Interviewer: What chemical problem does this site on bacterial signal peptidase I pose?

Designer: Its strands and loops mix oily side chains with polar backbone groups. A binder must cover the former without leaving the latter short of hydrogen bonds. All structures and binding effects here are computed predictions, not measurements.

Interviewer: The target sequence is: MSRRPSIRLIGSRLRRLQARKTIGAAVIGLTLIGFAGTVKPRPWLVWNASASAPVGLYGLGFAAPARGDLVLVRPPESLAELAAERGYLPRNVPLVKRLAALPGDEVCTFNDAVIIDGQIVARRLAKDTRGRPLPRWNGCRTLADNEIFLLGSDDIRSFDSRYFGPVPRANVIGRLVPLWTE

The starting minibinder, 91 residues long, is: DEAEEVEKLIQDILDKMAKEGGVLRPLKKKDDDDDDDDEDGVKVYQFISKEAAKIALKELKEILEYISKKPSVKSSKSDIKLLEDLLEEMD

This is the structural model for those sequences.
């Protein structure tokens, strides 16, 4: 006669399948609750595959970001237009950058170097890979209360404040909180 | 390897939450060009409510704690604590 799997046999596979069933139940439960609770604007999830941060899943935190934190940011419109025009960055999608300097900090350039607190933190190219001039700013400035300085990665081609200077603090959407990273 | 499987699992969960559950809303680009750079860079989602986010992040925390016990996963207990802090900020 046909054999039915015992409850024990099904249970012995439980550990491997438990994550899948838990995930399925969570999705179903979230669907029902989300339907009932749609009343106001909400926190965000961000999947990062860019070079600015470890690949993975992040949430947004509401605490003010500190120096060194990852932030989700909207680029200023003029820089977003240039980046999209040249294919550097996606259009209309917020970016992941690291907060390298805060209001009151001094940022300087000397030749191709970007200097914060007397240390070289980034370097710049004069032209992109197609020979087009990259934006360039020169000198020293102390960041105003509404300004921050963003760096994406160590890659000299990372399109960030090394090329376009300080960014309005208001362009920061929030601090990234790692939930799972590689 | 295991990290790649975890990436796929997490992205599958996000897709289900956005498409089947209706609890996440992807932030679409204005141009809506699917072959754009954002497929390889950054994908941004917003929960439809604070209540949905609180419950979803709680369940996601449990899944991430289970996953974080695997040798190839870099997620740490400090990362889970940051998620707990985020949940408290929403209260």
């Amino acid at each position: 006669m046909s054999r039915r799997p015992s409850i024990r046999l099904i249970g012995s596979r439980l550990r491997r399948l438990q994550a899948r069933k838990t995930i399925g139940a969570a999705v179903i439960g979230l669907t029902l609750i989300g339907f009932a609770g749609t009343v106001k604007p909400r926190p965000w999830l961000v999947w990062n595959a860019s070079a600015s941060a470890p690949v993975g899943l992040y949430g947004l935190g509401f605490a003010a970001p500190a120096r060194g934190d990852l932030v989700l940011v909207r680029p200023p419109e003029s820089l977003a237009e240039l980046a999209a025009e040249r294919g550097y960055l996606p259009r209309n999608v917020p970016l992941v950058k690291r907060l390298a300097a805060l209001p009151g900090d001094e940022v300087c350039t000397f030749n191709d170097a970007v200097i914060i607190d007397g240390q070289i933190v980034a370097r710049r190219l004069a032209k992109d890979t197609r020979g087009r001039p990259l934006p360039r700013w020169n000198g020293c400035r102390t960041l105003a209360d509404n300004e921050i300085f963003l760096l994406g990665s160590d890659d000299i081609r990372s399109f960030d404040s090394r090329y376009f200077g300080p960014v309005p603090r208001a362009n920061v959407i929030g601090r990234l909180v790692p939930l799972w990273t590689e | 390897d295991e990290a790649e499987e975890v990436e796929k699992l997490i992205q599958d969960i996000l897709d289900k939450m956005a498409k089947e559950g209706g609890v996440l809303r992807p932030l679409k680009k204005k141009d809506d060009d699917d072959d754009d750079d954002d497929e390889d860079g950054v994908k941004v989602y917003q929960f439809i409510s604070k209540e949905a986010a609180k419950i979803a992040l709680k369940e996601l925390k449990e899944i991430l704690e289970y996953i974080s016990k695997k040798p190839s996963v870099k997620s740490s207990k400090s990362d889970i604590k940051l998620l707990e802090d985020l949940l408290e900020e929403m209260d």

The first trial changes the binder's leucine 86 to tyrosine, in helix 3. What happens?

Designer: Predicted binding is greatly improved. The starting design has no reliable pose, whereas Tyr86 lies against the target's Gly59, Leu60, Phe62 and Leu179 and hydrogen-bonds to the Leu60 backbone. A ring with a polar tip seems to suit this patch. This becomes the parent sequence.

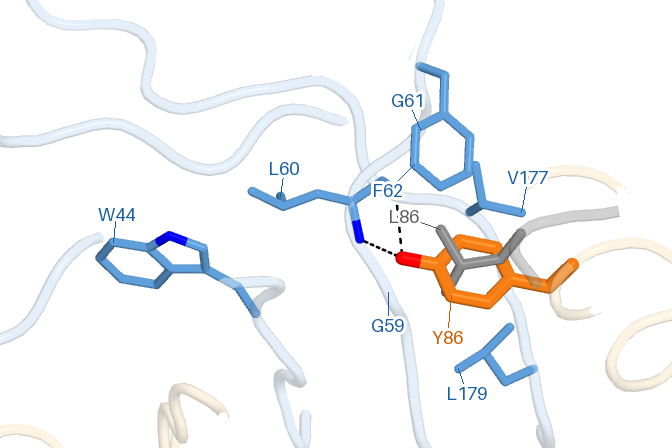
Leucine 86 to tyrosine near target Gly59, Leu60, Phe62 and Leu179, with the old side chain gray, the new one orange and target residues blue. In every panel, a dashed line is a polar contact in that particular model; the discussion ignores those that don't recur across predictions.

Interviewer: What about alanine 56 to proline with leucine 57 to valine, in helix 2?

Designer: The calculation strongly disfavors the pair. Ala56 had rested on target Leu30 and Leu57 on target Leu45, and now no dependable pose emerges. Proline disrupts helices and valine has less reach, so either could be responsible.

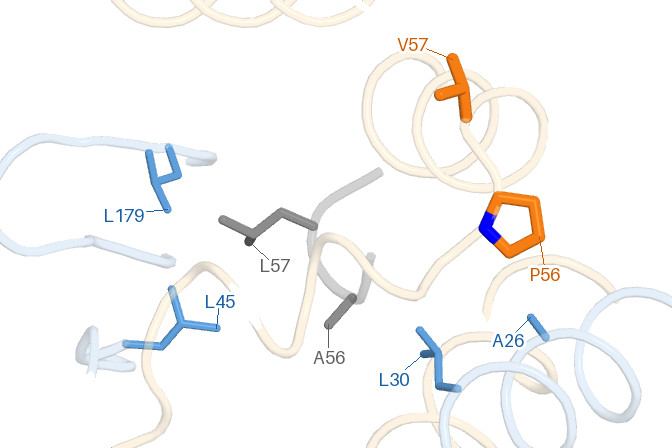
Alanine 56 to proline and leucine 57 to valine, overlaid on the parent pose near target Leu30 and Leu45.

Interviewer: And leucine 60 to asparagine with leucine 64 to proline, in the same helix?

Designer: The predicted effect is strongly negative, again leaving the pose uncertain. In the parent, binder Leu60 grazes target Leu57, and Leu64 meets target Trp180. Losing oily side chains and distorting the helix are both plausible causes.

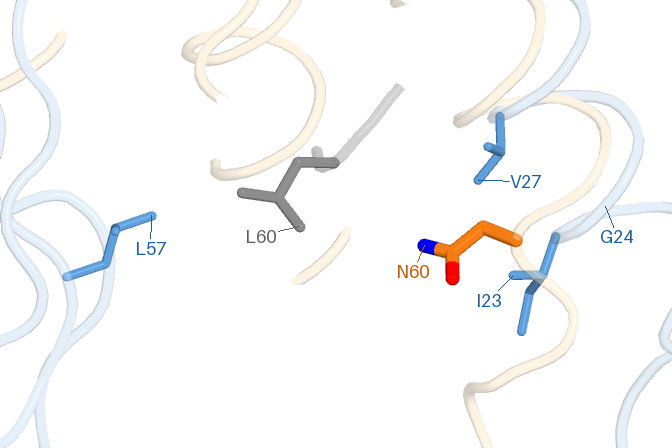
Leucine 60 to asparagine, overlaid on the parent pose near target Val27 and Leu57.

Interviewer: How does tyrosine 86 to methionine fare?

Designer: Predicted binding is reduced. Methionine only brushes the target's Leu60, Phe62 and Leu179, the backbone hydrogen bond disappears, and the pose moves. With leucine also poorer here, oiliness alone appears insufficient. Tyr86 stays.

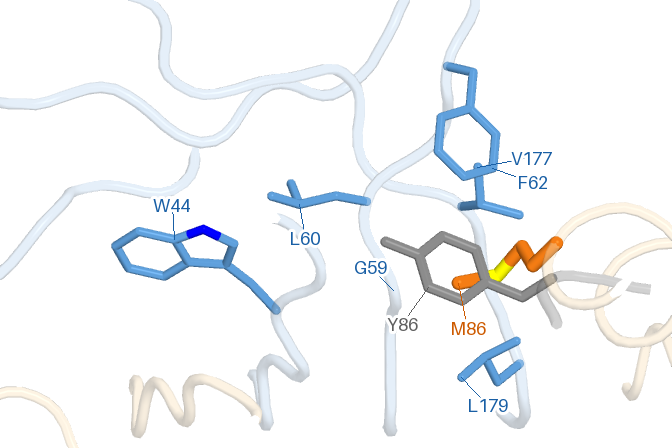
Tyrosine 86 to methionine near target Leu60, Phe62 and Leu179.

Interviewer: What of proline 26 to tyrosine, in strand 1?

Designer: It is favored by the calculation and joins the parent sequence. Neither residue touches the target consistently, so any benefit is probably indirect. The binder repositions, bringing its Glu5 against target Ile7 and its Met90 against target Trp44. Removing proline frees a backbone NH, which may suit a strand.

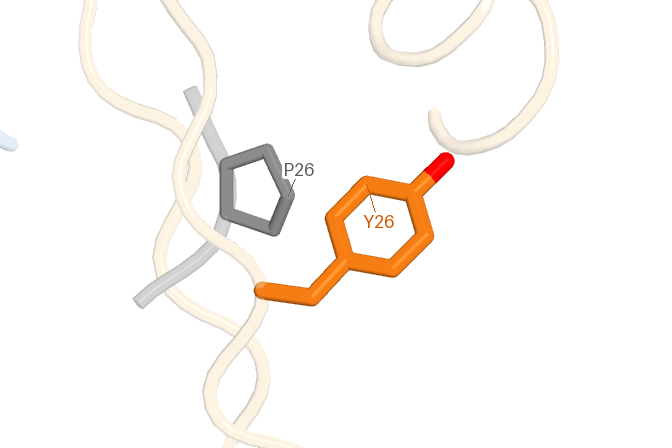
Proline 26 to tyrosine, with the earlier binder overlaid on the new pose and no target residue close enough to draw.

Interviewer: And aspartate 38 to tyrosine, in a loop?

Designer: Predicted binding is essentially unchanged. Both side chains merely skim target Gly87 and Tyr88, so the ring seems to find little to grip. The parent keeps Asp38.

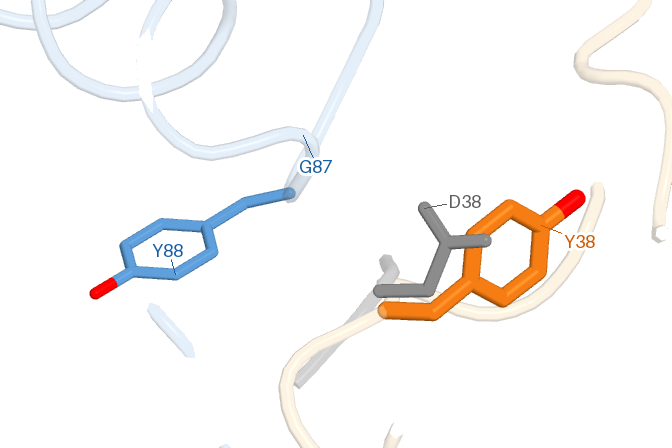
Aspartate 38 to tyrosine beside target Gly87 and Tyr88.

Interviewer: What does aspartate 12 to tyrosine do in helix 1?

Designer: The predicted effect is negative. Asp12 lightly touches target Gln18, while tyrosine finds no lasting partner. Binder Glu5 also leaves target Ile7, but that happened in the neutral trial at position 38, so the contacts explain little.

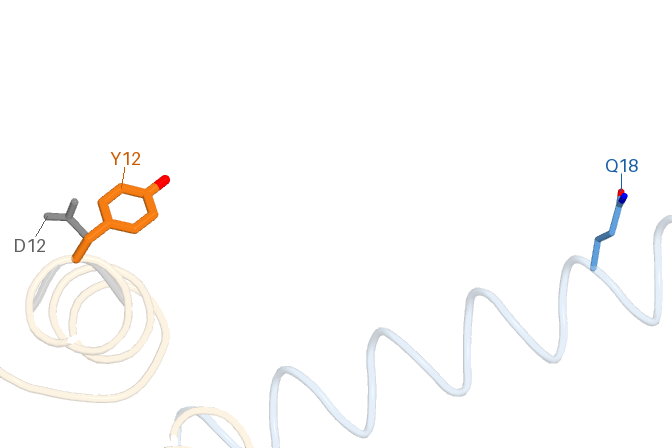
Aspartate 12 to tyrosine near target Gln18.

Interviewer: Now take glutamine 11 to arginine in helix 1, with leucine 82 to arginine in helix 3.

Designer: Together they are disfavored by the calculation. Position 11 stays against target Trp47. Arg82 keeps leucine's contact with target Leu179, adds Pro178 and hydrogen-bonds to Thr181, while binder Tyr86 loses target Val177. This trial cannot apportion the loss, and the parent stands.

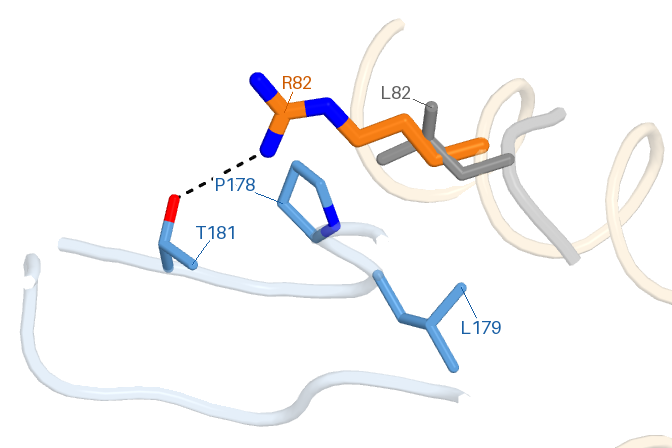
Leucine 82 to arginine near target Pro178, Leu179 and Thr181.

Interviewer: How about methionine 17 to isoleucine with glutamate 20 to arginine, in helix 1?

Designer: The predicted effect is neutral, and neither is retained. Position 17 has no persistent target contact either way, and arginine gives up only Glu20's faint touch on target Thr22. Both seem peripheral.

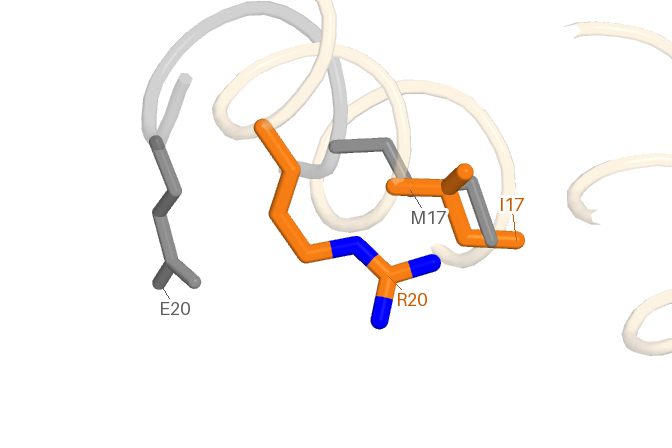
Methionine 17 to isoleucine and glutamate 20 to arginine, with the earlier binder overlaid on the new pose and no target residue close enough to draw.

Interviewer: What follows from lysine 70 to asparagine with serine 76 to tyrosine, both in a loop?

Designer: Predicted binding is reduced. The shorter asparagine loses lysine's contact with target Ile10, and Tyr76 just reaches target Trp180. Binder Ile10 also parts from target Trp47, and binder Leu64 from Trp180. Poorer coverage of those tryptophans may be the cost, though neither replacement is isolated.

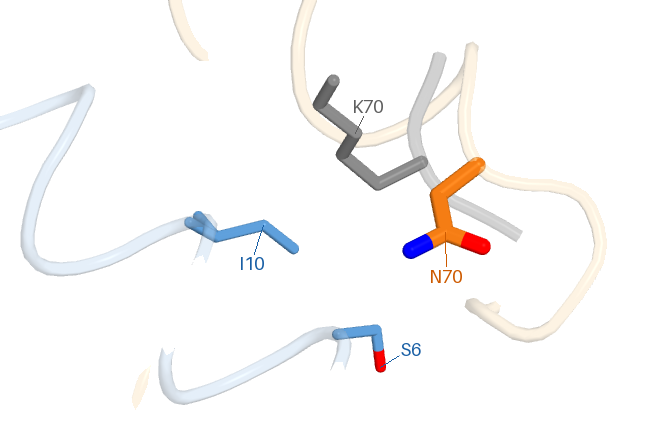
Lysine 70 to asparagine near target Ser6 and Ile10.

Interviewer: And phenylalanine 47 to histidine, in strand 2?

Designer: The calculation disfavors it. Binder Phe47 pairs its backbone with target Arg42 and nestles against Trp44 and Leu45. Histidine holds none of these as the pose shifts. Its smaller, more polar ring probably anchors the strand less well on this oily surface.

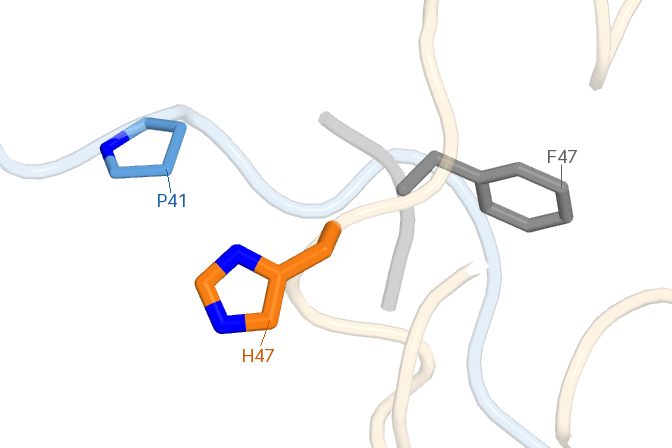
Phenylalanine 47 to histidine near target Pro41, with the earlier binder overlaid on the new pose.

Interviewer: What about tyrosine 66 to glutamate, in helix 2?

Designer: Predicted binding stays about level. Tyr66 hydrogen-bonds to target Arg13 and lies against it and Leu14, whereas glutamate meets Leu17 instead. Those tyrosine contacts appear dispensable or compensated. The parent keeps Tyr66.

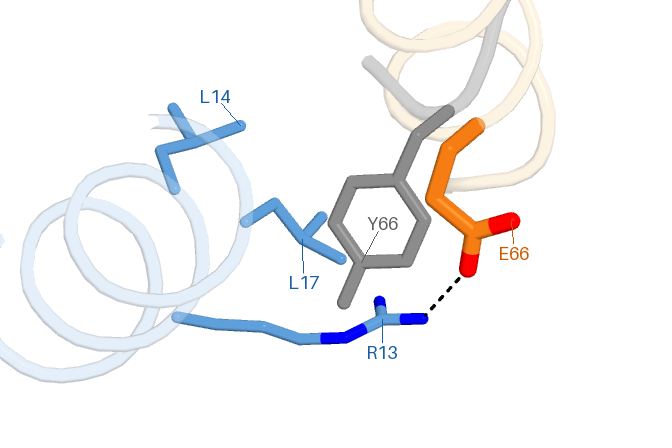
Tyrosine 66 to glutamate near target Arg13, Leu14 and Leu17.

Interviewer: How does glycine 41 to leucine, in strand 2, fare alongside leucine 82 to arginine?

Designer: The predicted effect is positive, and both enter the parent sequence. Gly41 paired its backbone with target Ala49, and Leu41 extends that pairing to Ser50, perhaps because it stiffens the strand. Arg82 again reaches target Pro178, Leu179 and Thr181, its long stem suiting the oily residues and its tip the polar one. In the shifted pose, binder Leu14 meets target Leu45, while binder Tyr26 touches target Leu89 and hydrogen-bonds to the Tyr88 backbone. Neither replacement can take sole credit.

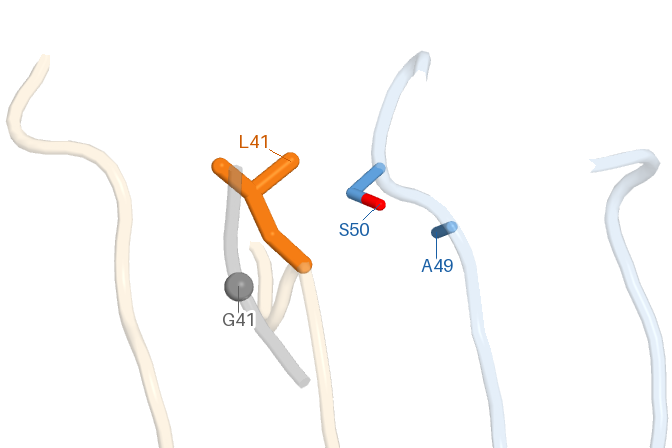
Glycine 41 to leucine beside target Ala49 and Ser50.

Interviewer: What does glutamine 11 to arginine do alone?

Designer: It is disfavored by the calculation. Both residues rest on target Trp47, so the contacts offer no explanation, though extra charge or length could matter. The result suggests Arg11 also hurt its earlier pairing with Arg82.

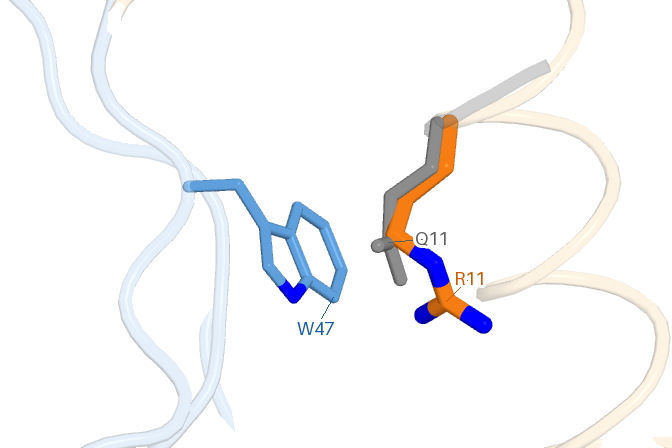
Glutamine 11 to arginine beside target Trp47.

Interviewer: And glutamine 11 to arginine with aspartate 79 to serine, in helix 3?

Designer: Predicted binding is reduced. Arg11 remains on target Trp47. Ser79 keeps aspartate's contact with target Trp180 and adds a hydrogen bond to the Leu179 backbone, but the pose moves and binder Leu14 and Tyr26 lose their recently gained contacts. Since Arg11 is unfavorable alone, serine's own effect is unresolved.

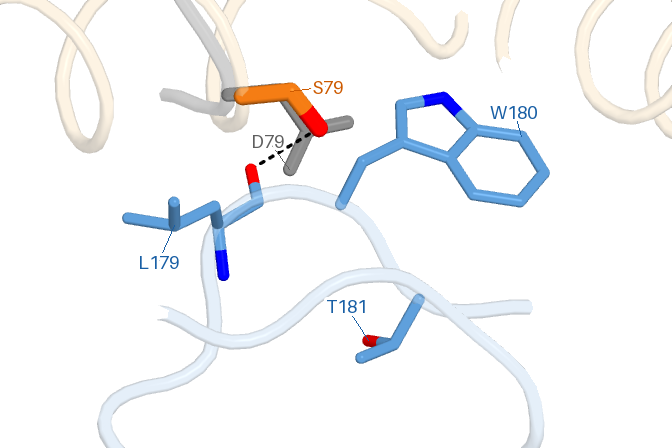
Aspartate 79 to serine near target Leu179, Trp180 and Thr181.

Interviewer: Which design comes out best overall?

Designer: The one carrying Tyr26, Leu41, Arg82 and Tyr86, with a confidently modelled interface and greatly improved predicted binding over the start. Its sequence is: DEAEEVEKLIQDILDKMAKEGGVLRYLKKKDDDDDDDDEDLVKVYQFISKEAAKIALKELKEILEYISKKPSVKSSKSDIKRLEDYLEEMD

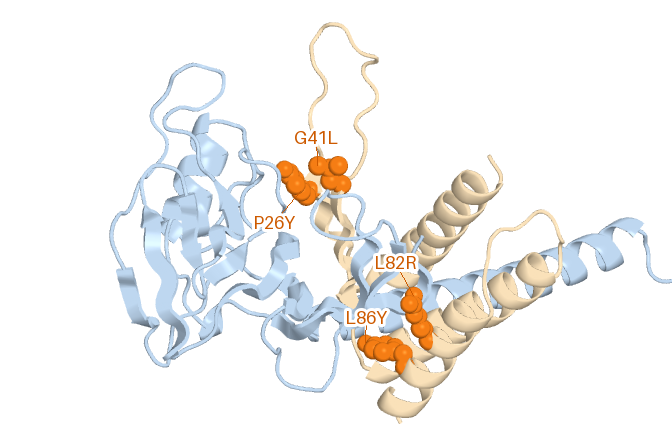
The final complex, with the target pale blue, the binder pale orange and side chains differing from the start as orange spheres.

Interviewer: So what does this target want from a binder?

Designer: The predictions favor backbone pairing surrounded by hydrophobic cover. Binder positions 41, 43, 45 and 47 pair with the target between Arg42 and Ser50, with a nonpolar ring at 47 against target Trp44 and Leu45. Position 86 does best with tyrosine, which offers both a ring for target Phe62 and Leu179 and a hydrogen bond to the Leu60 backbone. Oily helical residues, including binder Ile10, Leu14, Leu57, Leu64, Ile80 and Leu83, cover the target's Leu45, Trp47, Leu179 and Trp180. Tyrosine is favored at 26, as is Leu41 combined with Arg82.

The calculations argue against arginine at 11, tyrosine at 12, histidine at 47, leucine or methionine at 86, and the proline-containing pairs in helix 2. They also suggest caution over added contacts, since a local hydrogen bond can accompany losses elsewhere.